# Minibinder variants against [ribosomal protein bS18]-alanine N-acetyltransferase

The target was [ribosomal protein bS18]-alanine N-acetyltransferase.

Target sequence: MIRTMQASDVDSVAQIEKLVQTHPWSRQQFIESLNSYQCTVIELNSKVVGFCILQPVLDEANLLLMAVDPKMQGQGLGYELLSASIDQLKNEPVQIFLEVRESNKAAIGLYEKTGFHQIDLRRNYYPTQEGGRENAVIMVKTCTDDFASLF

Starting binder sequence: SEETFVQALKISYVIMKIVGDKMPLTDEDRQEILDVVMKYLADPTDENAEEIIELLRKLFVKYQGGDRGEFERGLEELRELLREKKEAREQ

Folding the sequences together gives this model.
């Protein structure tokens, strides 16, 4: 079941984030996001197993953060969560943008299946555990048939 | 094709980075950009690629659009991207 994130979900969401990220958002960042962004969760058997945070900006949107509990990955939950979260955007964006670690092949694959395309590379964007940096891939999903709207 | 669609997305992304907020484009300017890009995508010749480049240079002058070095680096990125499309067609 996909539903709006509530303050009572934040501990579960933050725990999932810690399992998948080397530099996770704080609990307070999730709390602040509830009032600023579109925040959704996916439940399985009354347990939060994933979340998605989208930032609408005028006629566009950014996917800021998304994760599914590692134990629940490979079951199509990410696609279901992301597709439903995009469909709920009230600003009807013409494009949705994201940045993702180049090494995160599973997430890139999910985004491609959801209709995102790789359009750019930002060198040395993300820190790594070793204290170095890695590239970010910039991806876009176009949500309009009108190519002119992109200019 | 999907490859052409992705190329169009990359071209629009690079162009809009070059324009940024330093060239406050009118609707007429945007239509001109669309026209030359669509012409190039339909027929990726050197002449059609150069029409895109020339339009962006015209707009840079028209709007006095910021740092010249930054603009020229953006144009080189665009030329490289347009060269990829031309080379694929020639095979």
């Amino acid at each position: 079941m996909i539903r709006t994130m509530q303050a009572s979900d934040v501990d579960s969401v933050a725990q999932i984030e810690k399992l998948v990220q080397t530099h996770p958002w704080s609990r307070q960042q999730f709390i602040e996001s509830l009032n600023s962004y579109q925040c959704t969760v996916i439940e399985l058997n009354s347990k939060v197993v994933g979340f998605c945070i989208l930032q609408p900006v005028l006629d566009e949107a950014n996917l800021l953060l998304m994760a599914v509990d590692p134990k629940m990955q490979g079951q199509g939950l990410g696609y279901e969560l992301l597709s439903a979260s995009i469909d709920q955007l009230k600003n009807e964006p013409v494009q949705i943008f994201l940045e993702v670690r180049e090494s995160n092949k599973a997430a890139i694959g999910l985004y491609e299946k959801t209709g995102f395309h790789q359009i750019d590379l930002r060198r040395n964007y993300y820190p790594t555990q070793e204290g170095g940096r890695e590239n970010a891939v910039i991806m876009v999903k176009t949500c309009t048939d009108d190519f002119a709207s992109l200019f | 094709s999907e490859e052409t669609f992705v190329q169009a997305l990359k071209i629009s992304y690079v162009i809009m980075k070059i324009v940024g907020d330093k060239m406050p484009l009118t609707d007429e300017d945007r239509q001109e950009i669309l026209d030359v890009v669509m012409k190039y995508l339909a027929d990726p010749t050197d002449e059609n690629a150069e029409e895109i480049i020339e339009l962006l240079r015209k707009l840079f002058v028209k709007y006095q659009g910021g740092d010249r070095g930054e603009f020229e680096r953006g144009l080189e990125e665009l030329r490289e991207l347009l060269r990829e499309k031309k080379e694929a067609r020639e095979q």

All structures were predicted by computer, and every outcome was calculated from the modelled interface rather than measured.

## 1. Ser12Tyr

Ser12Tyr, in the binder's first helix, lowered predicted affinity. The serine had rested against target Phe151, whereas the mutant could not be placed on the target with confidence. A tyrosine ring was probably too large for the space beside that phenylalanine. The starting design remained the parent sequence, on which the next edit was made.

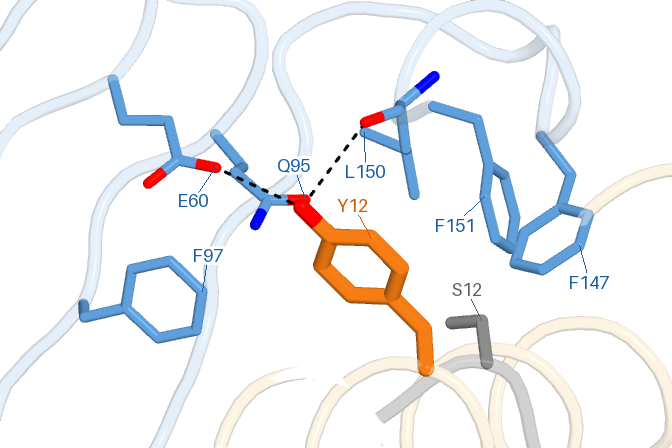
Ser12Tyr, with the old side chain in gray, the new one in orange and target residues, including Phe147, Leu150 and Phe151, in blue. Here and below, any dashes link polar atoms that lie close in one sampled model; a bond that most other predictions lack is treated as absent in the text.

## 2. Leu9Asn

Predicted affinity held about steady with Leu9Asn in helix 1. Leucine had packed against His117 and Val140 on the target's strands. Asparagine kept the His117 contact and exchanged Val140 for hydrogen bonds to target Gln95 and Thr142. These polar contacts may have offset the lost hydrophobic packing. The edit was not kept.

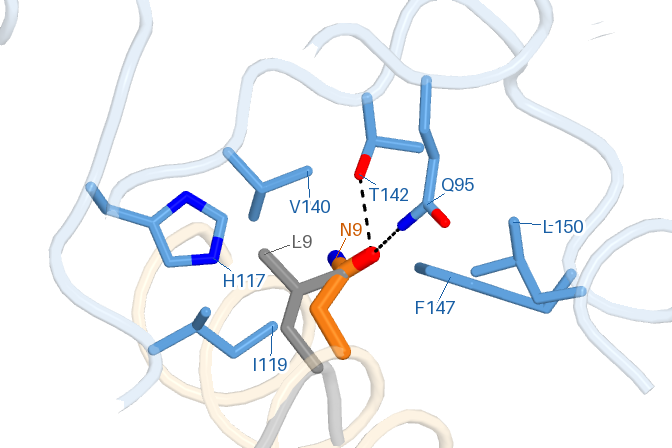
Leu9Asn among target Gln95, His117, Val140 and Thr142.

## 3. Leu9Phe

With Leu9Phe at the same position, predicted affinity fell. Leucine's fit against target His117 and Val140 gave way to an uncertain binding arrangement. Since the compact, polar asparagine had been tolerated, size seemed to matter more here than hydrophobicity. The parent sequence kept Leu9.

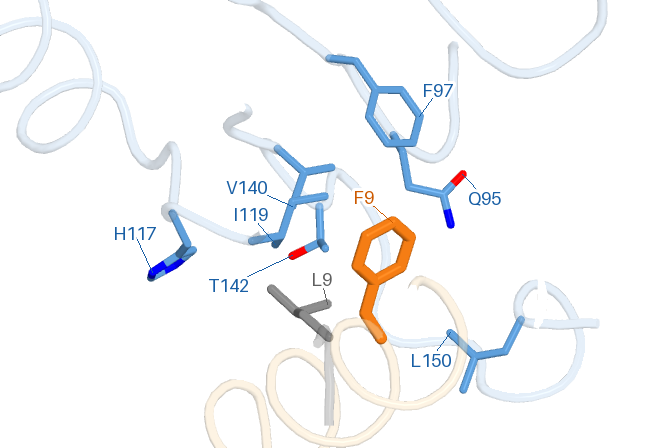
Leu9Phe with target Phe97, His117, Ile119 and Val140.

## 4. Lys17His

The helix 1 edit Lys17His reduced predicted affinity and was dropped. Lysine had formed a salt bridge with target Asp120, and no reliable complex emerged for the mutant. Histidine is shorter and mostly uncharged at neutral pH, so it was probably a poor substitute opposite the acid.

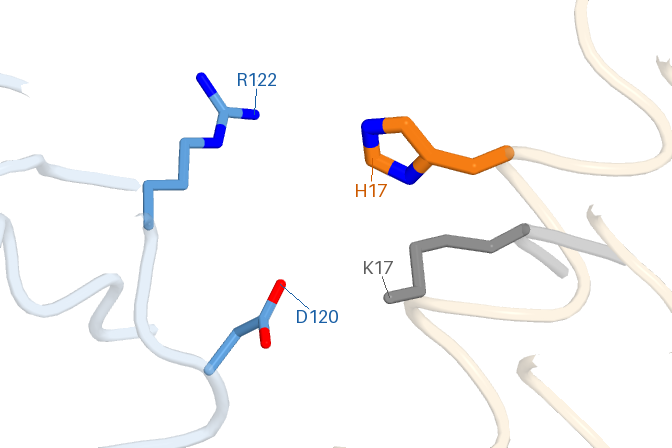
Lys17His beside target Asp120 and Arg122.

## 5. Arg30Phe

Predicted affinity fell when Arg30Phe was introduced in helix 2. Arginine had both lain against target Phe151 and hydrogen-bonded to its backbone. A phenylalanine side chain cannot make that bond, which may explain the loss, although the mutant's placement was too uncertain to tell. Arg30 stayed.

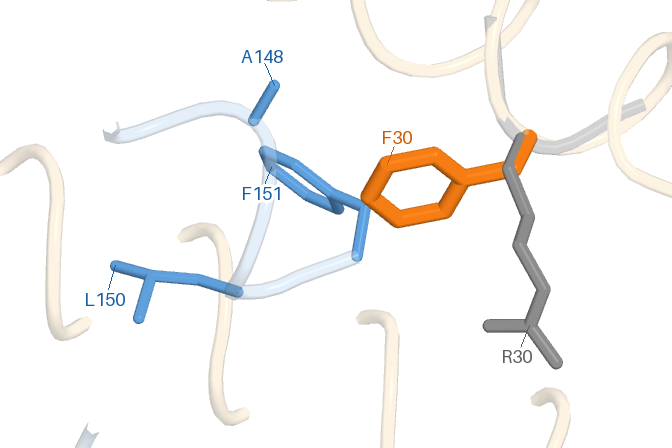
Arg30Phe, overlaid on the parent sequence's pose, with target Ala148, Leu150 and Phe151.

## 6. Phe5Tyr

Phe5Tyr, early in helix 1, left predicted affinity essentially unchanged. The ring still met target His117, and its new hydroxyl formed a hydrogen bond with target Thr142. That bond may only have repaid the cost of removing water from the hydroxyl. The parent sequence retained phenylalanine.

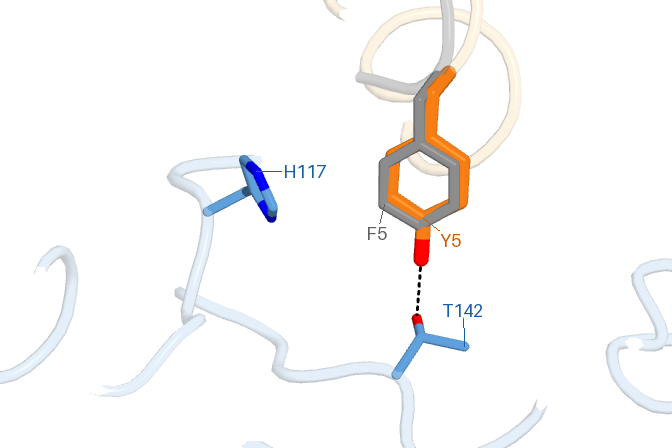
Phe5Tyr next to target His117 and Thr142.

## 7. Leu34Ile

The helix 2 mutant Leu34Ile roughly matched the parent sequence in predicted affinity. Both isomers contacted target Phe147, Ala148 and Phe151, suggesting that either hydrophobic shape suited this patch. Binder Ile15 also reached target Phe151, and binder Val37 and Leu41 reached target Phe147, but these additions brought no evident benefit. The edit was set aside.

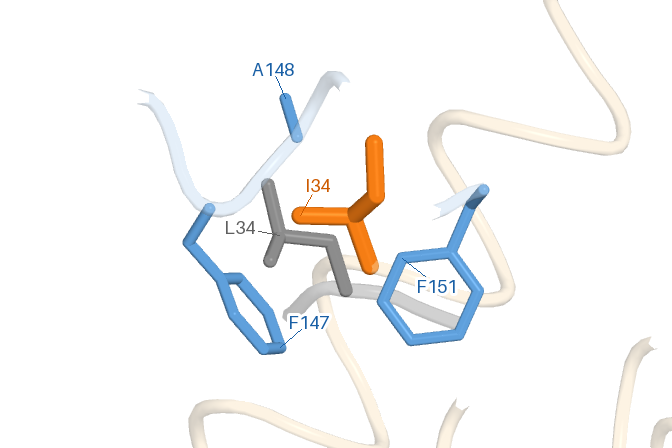
Leu34Ile with target Phe147, Ala148 and Phe151.

## 8. Met38Trp

Little happened to predicted affinity with Met38Trp, further along helix 2. Tryptophan leaned on target Phe147 as methionine had. The larger side chain was apparently accommodated but found no additional partner, and Met38 was retained.

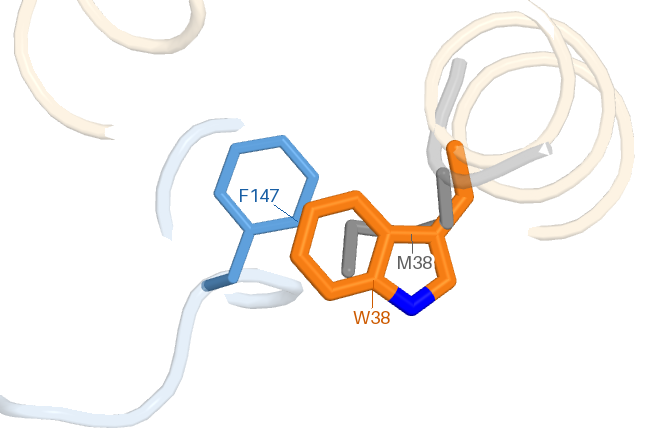
Met38Trp alongside target Phe147.

## 9. Glu2Pro

Glu2Pro, at the start of helix 1, made no appreciable difference to predicted affinity. Glutamate had only grazed target His117, and proline had no consistent contact, while binder Ile15 gained one with target Phe151. There was probably little to lose here, and proline is often tolerated in a helix's first turn. The edit was not adopted.

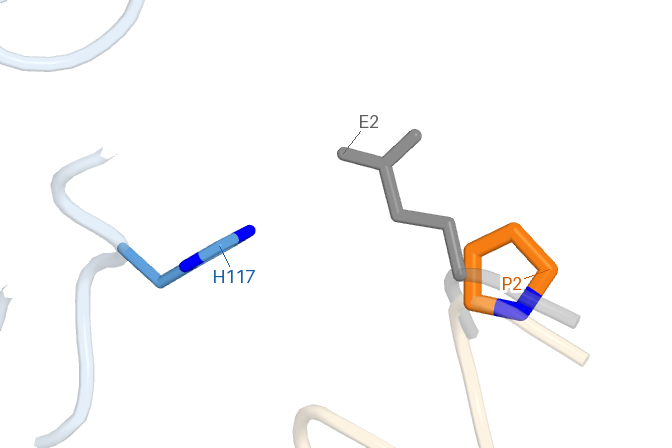
Glu2Pro shown with target His117.

## 10. Ser12Ala

Predicted affinity rose with Ser12Ala in helix 1. Serine had touched only target Phe151, whereas alanine nestled among Phe147, Leu150 and Phe151. Binder Ile15 also gained contact with target Phe151, and binder Val37 with target Phe147. Together with the tyrosine result, this suggested a tight hydrophobic site best served by a small side chain without a hydroxyl. The mutant became the parent sequence.

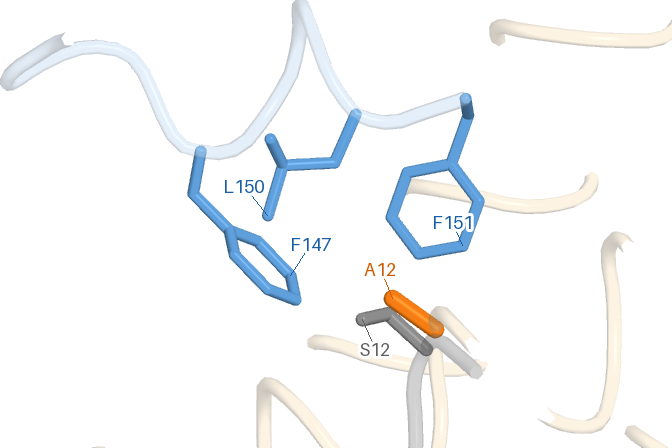
Ser12Ala among target Phe147, Leu150 and Phe151.

## 11. Lys10Leu

Lys10Leu, also in helix 1, caused a large fall in predicted affinity. Lysine had lain against target Ile119, and the mutant yielded no dependable binding arrangement. Leucine would ordinarily suit an isoleucine neighbor, so that contact did not explain the result. The parent sequence kept Lys10.

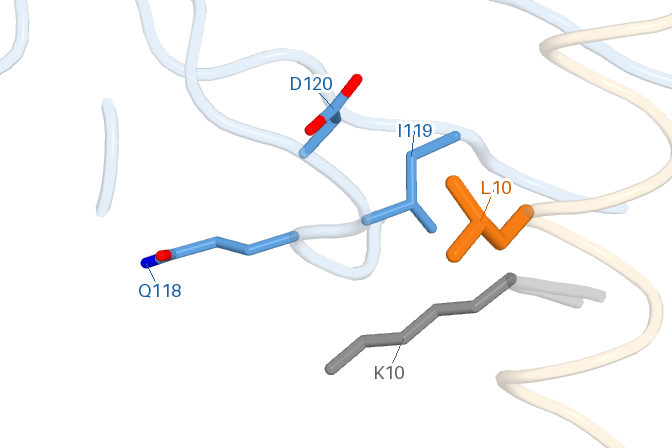
Lys10Leu with target Gln118, Ile119 and Asp120.

## 12. Met16Arg

The helix 1 edit Met16Arg raised predicted affinity. Methionine had packed against target Phe151. Arginine instead made salt bridges with target Asp59 and Glu60, lay against Glu60 and Leu150, and hydrogen-bonded to the backbone of Ser149 and Leu150. Its long chain and charged tip seemed suited to a place where hydrophobic surface met acidic residues.

Elsewhere, binder Phe5 gained contact with target Phe147, and binder Arg30 with target Ala148. Binder Ala8 and Ala12 lost touch with target Phe147, and Ala12 also with target Leu150. The edit was carried forward alongside Ser12Ala.

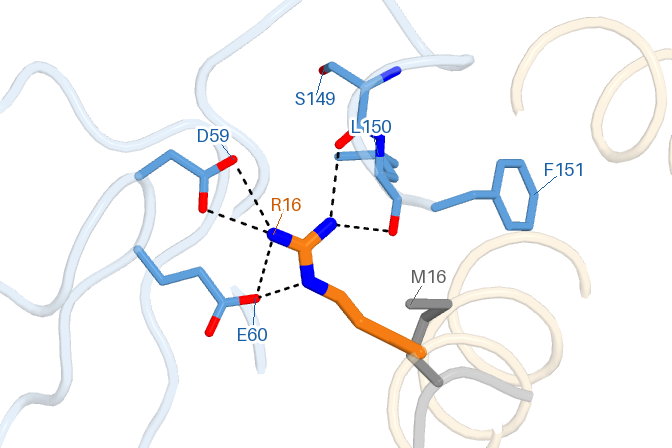
Met16Arg with target Asp59, Glu60, Ser149, Leu150 and Phe151.

## 13. Glu77His

After Glu77His in helix 4, predicted affinity fell. Glutamate had sat close to target Asp120, a pairing of like charges, and histidine only brushed that residue. However, the salt bridge from binder Lys17 to Asp120 disappeared, perhaps outweighing any relief from repulsion. Glu77 was retained.

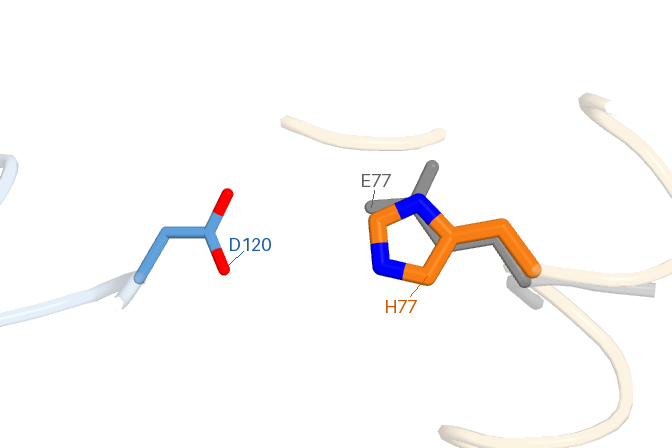
Glu77His near target Asp120.

## 14. Leu9Met

The Leu9Met mutant, in helix 1, had lower predicted affinity than the parent sequence and was discarded. Methionine preserved leucine's contacts with target His117 and Val140, and binder Phe5 gained one with target Thr142, but binder Lys17 lost its salt bridge to target Asp120. The longer side chain may have nudged the helix, consistent with a site that accepted leucine and asparagine more readily than phenylalanine.

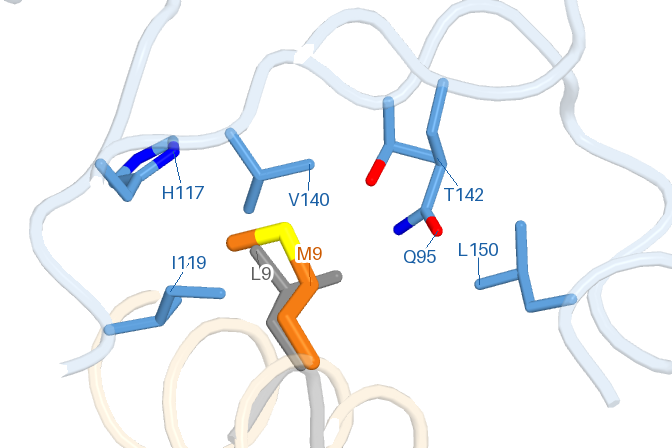
Leu9Met among target His117, Ile119, Val140 and Thr142.

## 15. Ala8Phe

With Ala8Phe in helix 1, predicted affinity rose. Alanine had no persistent target contact in the parent sequence, whereas phenylalanine reached target Phe147, Leu150 and Phe151. The ring probably filled open space against this hydrophobic cluster, more than making up for the lost contact between binder Val37 and target Phe151. The edit was kept.

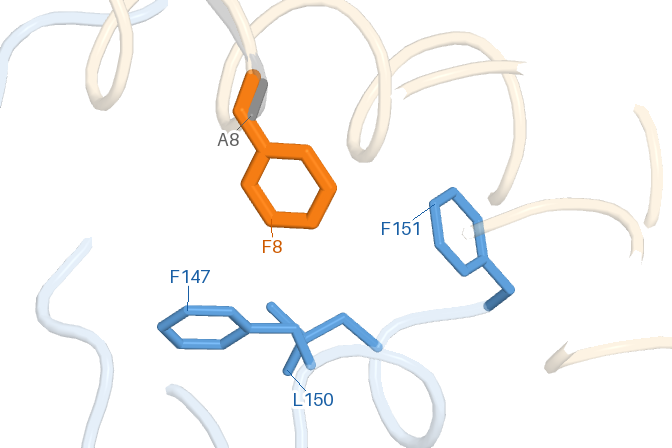
Ala8Phe beside target Phe147, Leu150 and Phe151.

## The overall best design

The best design combined Ala8Phe, Ser12Ala and Met16Arg. Its predicted affinity was far higher than that of the starting design, and its interface was modelled with confidence.

Final binder sequence: SEETFVQFLKIAYVIRKIVGDKMPLTDEDRQEILDVVMKYLADPTDENAEEIIELLRKLFVKYQGGDRGEFERGLEELRELLREKKEAREQ

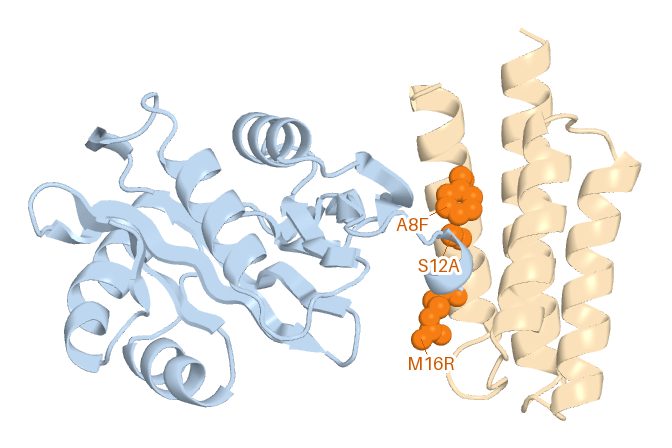
The whole final complex, with the target in pale blue, the binder in pale orange and the side chains changed by Ala8Phe, Ser12Ala and Met16Arg as orange spheres.

## What the predictions favored

The predictions favored hydrophobic coverage of target Phe147, Leu150 and Phe151, with a large aromatic side chain at binder position 8 and a small nonpolar one at 12. Binder Phe5, Ile15, Arg30, Ile33 and Leu34 completed that surface, and isoleucine served about equally at 34.

Along the target's strands, binder Phe5, Val6 and Leu9 covered target His117, binder Lys10 lay on target Ile119, and binder Tyr13 met target Phe97, Ile119 and Asp120 while hydrogen-bonding to Arg122. Position 9 did best with a compact side chain, either leucine or asparagine.

Long, positively charged side chains were preferred over the alternatives tried at binder positions 10, 16, 17 and 30. The salt bridges seen earlier for Arg16 and Lys17 were not among the final model's contacts, however, so their role remained tentative.

The changes to avoid, on these predictions, were a bulky residue at position 12, phenylalanine or methionine at 9, histidine at 17 or 77, phenylalanine at 30 and, above all, leucine at 10.